User: The target is a phage head protein from an unclassified Pseudomonas: MQSPPCRRWLASHDPFWPRIDLTTLRHALDLCPSVSDVRLELATRVAVDHVAQDLAHWRKVLREQGYRYLEDLPVATDKQPGLACTYLRAVQVQTRQLLQRGFDSAAEVSHE

The starting design is an 80-residue minibinder: SLEIFEKIYEVVKEVLGVESDSDIEVTIKLIVSDGDDMAFNLKVIKDGTLYMILLELRYDENGKLKPVSVFLKNLGPANQ

In silico complex, binder last:
Amino acid sequence: MQSPPCRRWLASHDPFWPRIDLTTLRHALDLCPSVSDVRLELATRVAVDHVAQDLAHWRKVLREQGYRYLEDLPVATDKQPGLACTYLRAVQVQTRQLLQRGFDSAAEVSHE
Amino acid sequence: SLEIFEKIYEVVKEVLGVESDSDIEVTIKLIVSDGDDMAFNLKVIKDGTLYMILLELRYDENGKLKPVSVFLKNLGPANQ
Repeated sequence: MQSPPCRRWLASHDPFWPRIDLTTLRHALDLCPSVSDVRLELATRVAVDHVAQDLAHWRKVLREQGYRYLEDLPVATDKQPGLACTYLRAVQVQTRQLLQRGFDSAAEVSHE
Repeated sequence: SLEIFEKIYEVVKEVLGVESDSDIEVTIKLIVSDGDDMAFNLKVIKDGTLYMILLELRYDENGKLKPVSVFLKNLGPANQ
């Protein structure tokens, strides 16, 4: 049986940020089968927007220096993770929080 | 925690060549915390110059907090 054409890749609104592989993300989050692809995609979109906002100054600086895409940076090794790794990891963690915590996270987000 | 703040200041001082906490102003934003790994966005003012640092810290197998990655950009004169 062929899977329906579902979005495997989620692109940020700003092409500077790398796309998110939703198949890999589902595996990494070890999600209950009851979490639909639509719910995952929506939660991931929210996480992407939040992380991109948190790192917006980095995007501005790097674009001014001529980097159109985050992946154009020379740092891309497992031993020395950089902004791309931090971005992807942050998206993963926030997506998990959105899917697992629901309404009980109000006190946890009080930081500047 | 206090341990994390102390490590952040230690790393910033080492990276920018500074001797005293009073010579810098550090604004810290946690970007991600995942198990033993943490990443911070730091805005640092030193001698009127603004720096931005992406700092990753990790607890090693002995429970000691170590820097893993430091990505520094000089943003020029602090907001004048």

Where do they meet?

Reply: Four binder strands lie against a mostly helical site. Target W58 is surrounded by binder N41, M52, L54, F71 and K73, while target R89, A90 and V93 meet binder V32. All structures and binding effects here come from computation rather than experiment.

User: What does V68A/K73G do to the binder?

Reply: Both sit on strand 4, where V68 has no steady target contact and K73 lies against target W58 and V61 and hydrogen-bonds to Q65. Computed binding goes down. No reliable pose emerges; glycine may cost the lysine's contacts and loosen the strand.

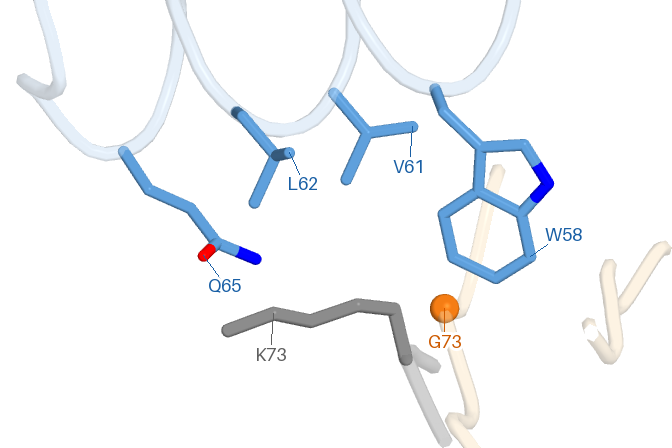
K73G near target W58, V61, L62 and Q65, with the old side chain gray, the new orange and target residues blue. These views use one predicted model apiece and draw its polar contacts as dashes; a bond that most other predictions lack is treated as absent in the text.

User: And E56K/K73R?

Reply: This changes the same lysine along with E56, on strand 3, which grazes target R89. The mutant ranks about level with the start, which remains the baseline. R73 keeps the lysine's contacts, suggesting either long, basic side chain serves, while K56 puts a positive charge near target R89.

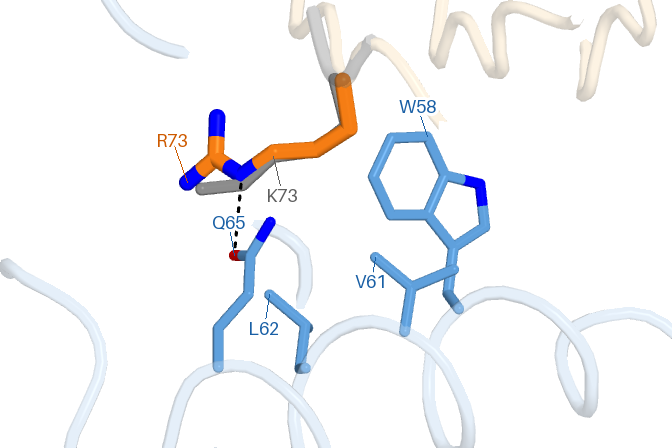
K73R beside target W58, V61, L62 and Q65.

User: What about D34I/D37F?

Reply: D34, on strand 1, rests on target V93, and D37, on strand 2, brushes target R89. The pair is expected to hurt. The binder cannot be placed confidently, perhaps because two negative charges disappear near that arginine.

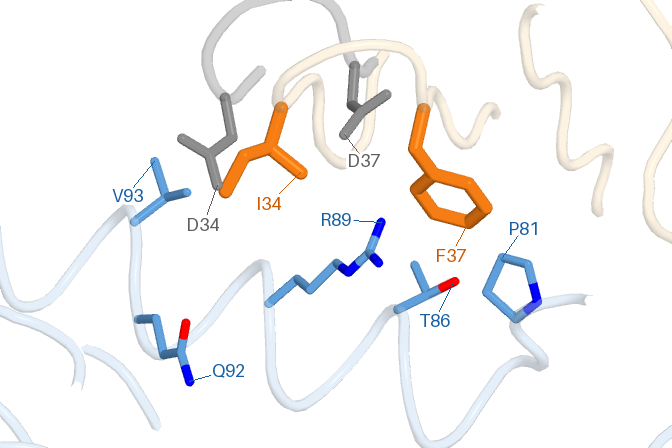
D34I/D37F near target T86, R89 and V93.

User: How does M52Y/F71Y fare?

Reply: M52, on strand 3, covers target H57, W58 and V61, and F71, on strand 4, touches target W58 and L73. Computed binding goes down sharply, with no dependable pose. The space around target W58 may not accept extra bulk and hydroxyl groups.

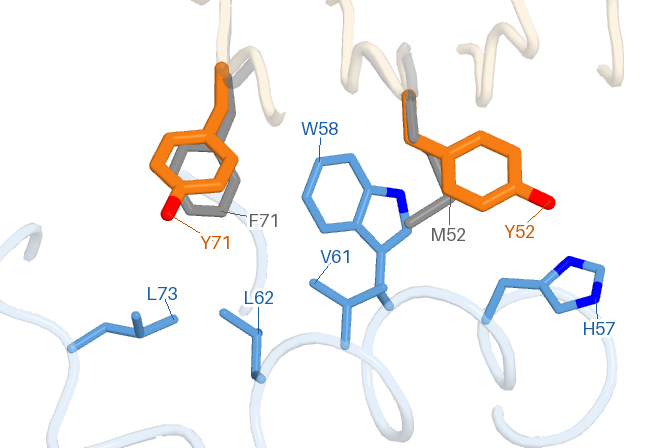
M52Y/F71Y overlaid on the baseline pose, with target H57, W58, V61 and L73.

User: And D34F/M52Y?

Reply: Aromatic rings replace the aspartate on target V93 and the methionine on target H57, W58 and V61. This ranks far worse and leaves the pose uncertain. Suspicion falls on the recurring M52Y, though it is not tested alone.

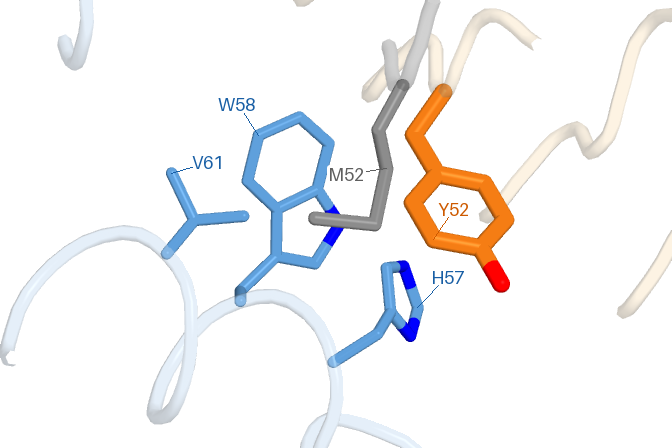
M52Y beside target H57, W58 and V61.

User: What happens with K29F/M52S?

Reply: That methionine changes together with K29, on strand 1, which forms a salt bridge with target D54. The mutant is far inferior by the score. No convincing pose results; phenylalanine cannot pair charges, and serine is probably too small and polar to replace methionine.

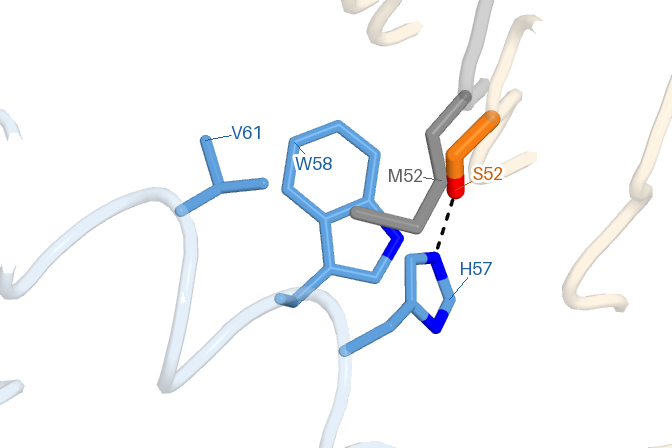
M52S beside target H57, W58 and V61.

User: And E56K/F71L?

Reply: E56 skims target R89, and F71 meets target W58 and L73. Computed binding hardly moves, so the baseline stays. K56 now grazes target P81, and L71 retains target W58, suggesting that this contact does not require a ring.

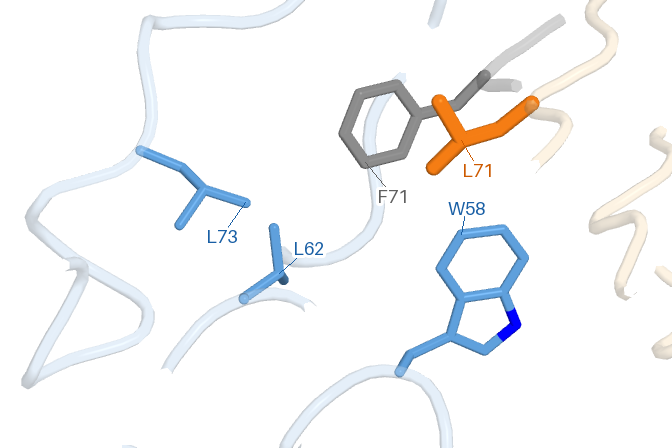
F71L with target W58, L62 and L73.

User: What about D34P/L54A?

Reply: D34 touches target V93, while L54, on strand 3, nestles among target W58, L83 and T86. The pair is computed to be strongly unfavorable, with no trustworthy pose. Alanine could leave a hydrophobic gap, and proline could distort strand 1.

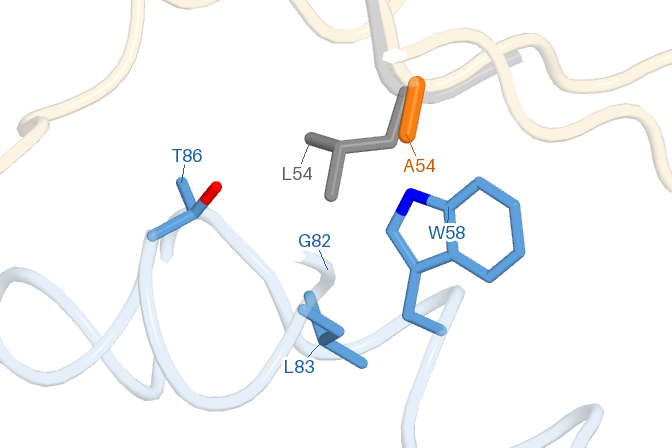
L54A overlaid on the baseline pose, with target W58, L83 and T86.

User: And D37E/E56I?

Reply: Both original residues only brush target R89. Computed binding goes up greatly, and this mutant becomes the baseline. E37 forms a salt bridge with target R89, and I56 rests on target P81. Glutamate's extra carbon plausibly supplies reach, while isoleucine suits both a strand and a proline neighbor, but their contributions cannot be separated.

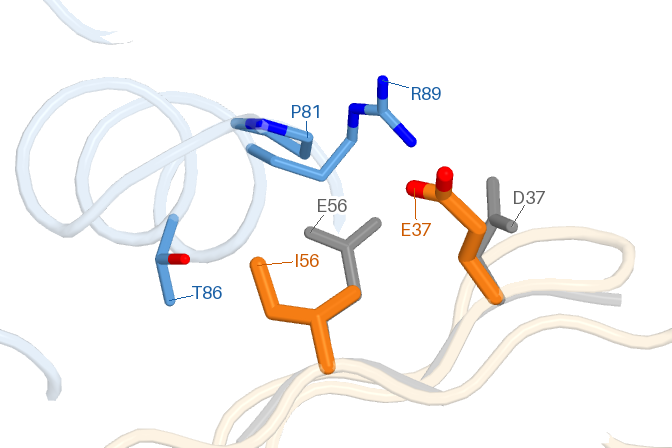
D37E/E56I with target P81, T86 and R89.

User: What does M52L/L75A do?

Reply: M52 covers target H57, W58 and V61, and L75, on strand 4, also touches that valine. The mutant ranks better, so both substitutions join the baseline. L52 keeps all three partners, while A75 makes only glancing contact. Binder N41 gains packing on target L55 and a hydrogen bond to the backbone of target D54, while binder K29 loses its salt bridge. The sheet may settle more snugly, through either substitution or both.

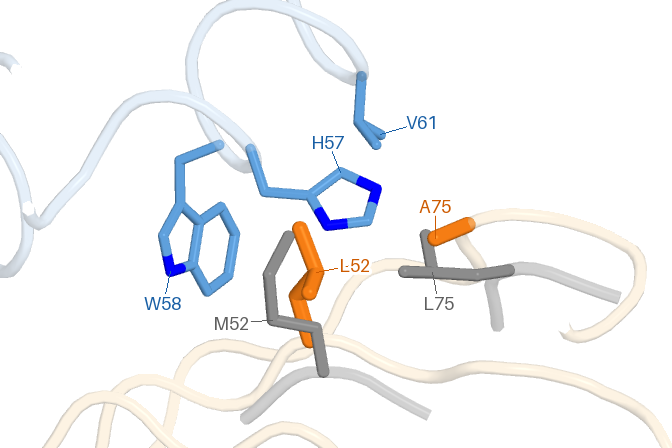
M52L/L75A with target H57, W58 and V61.

User: And D34A/R58E?

Reply: D34 now touches target V93 and R89, forming a salt bridge with the latter; R58, on strand 3, has no steady partner. Computed binding goes down steeply. A34 meets target R96 and Q97, and E58 pairs with target R89. The new salt bridge apparently does not offset the other changes.

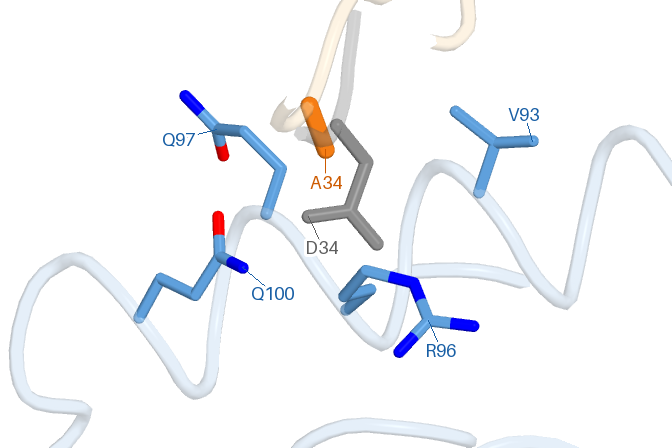
D34A with target V93, R96 and Q97, the old binder overlaid on the new pose.

User: How about I31V/A39L?

Reply: I31, on strand 1, lies against target L55, and A39, on strand 2, grazes target T86. The score is essentially unchanged, and neither substitution is kept. V31 meets target D54, and L39 takes up target T86 as binder L54 loses it. Gains and losses elsewhere may also cancel.

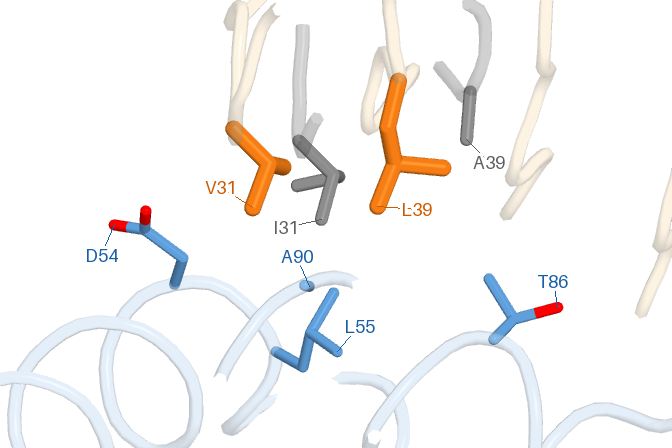
I31V/A39L with target D54, L55, T86 and A90.

User: And D34A/F71A?

Reply: D34 holds target R89 and V93, and F71 now touches target W58 and Q80. This ranks about the same, leaving the baseline in place. The pose shifts: A34 meets target V93, R96 and Q97, A71 meets target L83, and binder K29 regains its salt bridge. Repositioning may compensate for the smaller side chains, so D34A is not always costly.

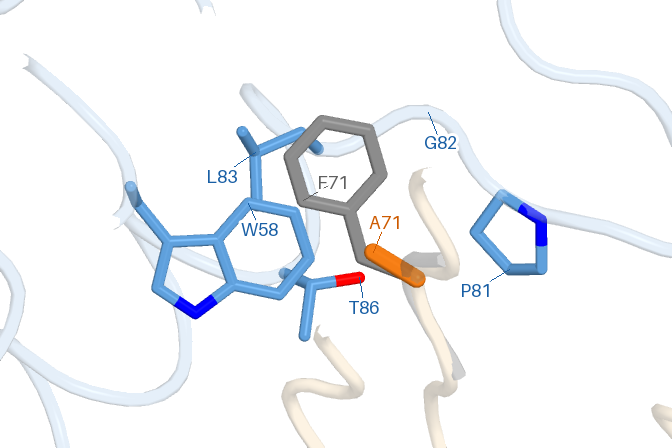
F71A with target W58, P81 and L83, the old binder overlaid on the new pose.

User: What about L52F/L54K?

Reply: Both leucines touch target W58, with L52 also on target H57 and V61, and L54 on target L83 and T86. The pair is expected to hurt badly. No pose is convincing; lysine would bring charge into a largely hydrophobic patch, and phenylalanine may crowd it.

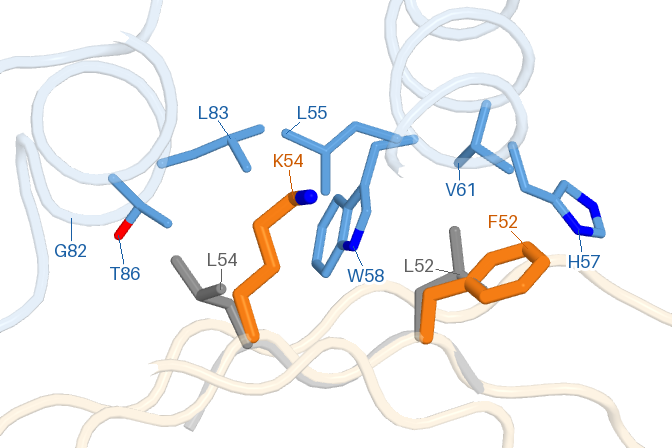
L52F/L54K overlaid on the baseline pose, with target W58, V61, L83 and T86.

User: And K29I/K43R?

Reply: K29 now just skims target D54, and K43, on strand 2, lies against target H57. The mutant is inferior by the score. I29 contacts that aspartate, R43 keeps the histidine, and binder D34 loses packing on target R89. These small changes do not clearly explain the result.

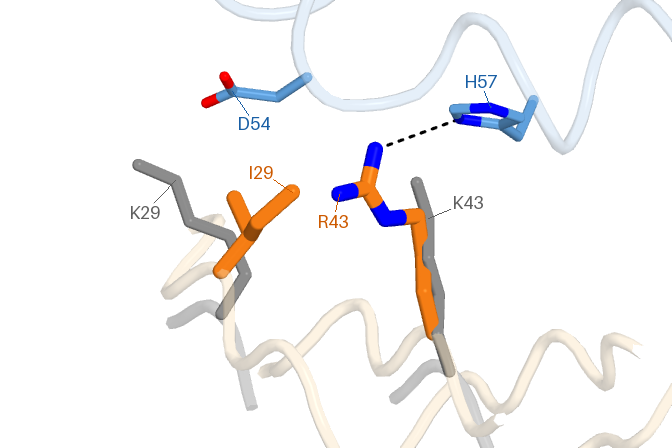
K29I/K43R with target D54 and H57.

User: How does L52Y/F71Y fare?

Reply: L52 covers target H57, W58 and V61, and F71 meets target W58 and Q80. It ranks far worse. Y52 keeps all three partners and Y71 only the tryptophan, while binder N41 trades target D54 and L55 for a hydrogen bond to target H57. The tyrosines may nudge the sheet out of its closer fit.

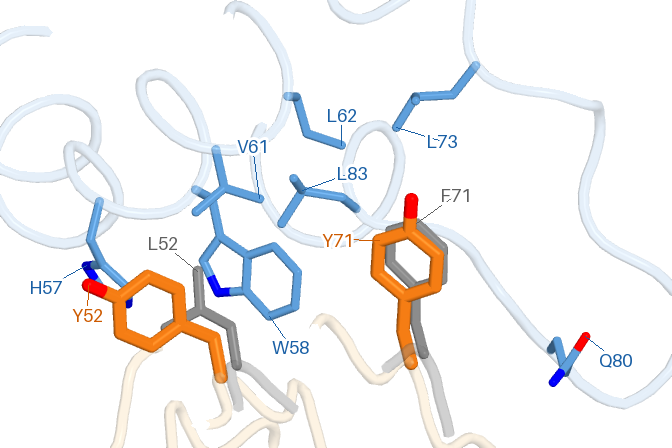
L52Y/F71Y with target H57, W58, V61 and Q80.

User: And I31F/L52M?

Reply: I31 touches target L55, and L52, on target H57, W58 and V61, reverts to methionine. This is computed to be very unfavorable. F31 spreads across target V51, D54, L55, T86 and A90, and M52 keeps the leucine's partners, but binder V32, N41 and K73 each lose some packing. The ring may displace its neighbors, although the reversion could also contribute.

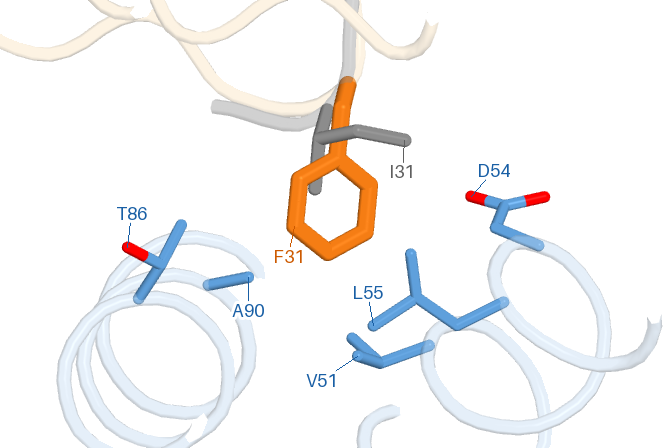
I31F with target V51, D54, L55, T86 and A90.

User: What about L54Y/S69G?

Reply: L54 sits among target W58, L83 and T86, and S69, on strand 4, brushes target D78 and K79. Computed binding goes down heavily, without a reliable pose. Tyrosine may overfill the leucine's space, and glycine may weaken the strand.

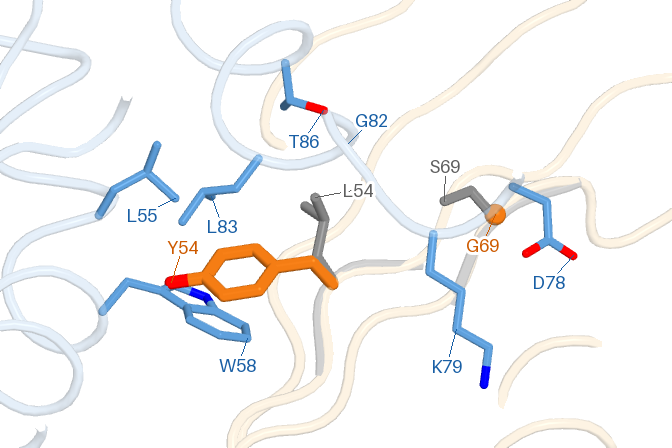
L54Y/S69G overlaid on the baseline pose, with target W58, D78, K79, L83 and T86.

User: Which design comes out best?

Reply: The one carrying D37E/M52L/E56I/L75A ranks far better than the start and has a confidently predicted interface: SLEIFEKIYEVVKEVLGVESDSDIEVTIKLIVSDGDEMAFNLKVIKDGTLYLILLILRYDENGKLKPVSVFLKNAGPANQ

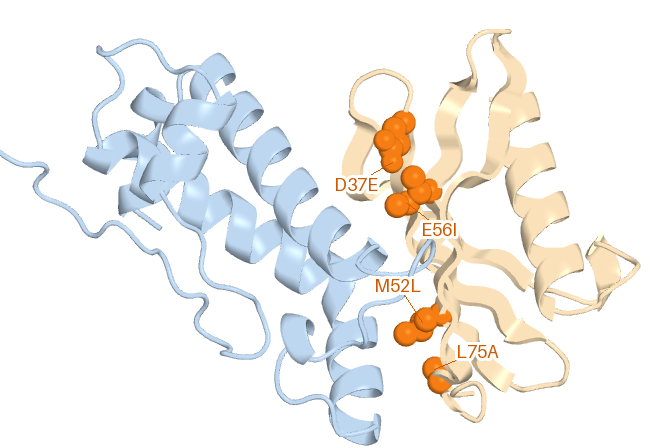
The final complex, with the target pale blue, the binder pale orange and substituted side chains as orange spheres.

User: What does this target want from a binder?

Reply: The predictions favor a close fit around target W58: leucines at binder positions 52 and 54, hydrogen bonding from binder N41, and a long, basic residue at 73 reaching target Q65. Binder F71 contributes, though smaller hydrophobic residues are tolerated in the pairs tested. On strand 1, they favor compact hydrophobic I31 and V32 against target L55, A90 and V93, with acidic D34 near target R89.

They also favor binder E37 and I56 together, although neither is among the final model's main contacts, and A75 alongside L52. They disfavor mutants with aromatics at binder position 31, 52 or 54, serine at 52, alanine or lysine at 54, or glycine in strand 4. Because every substitution comes paired, these preferences for single positions remain inferences.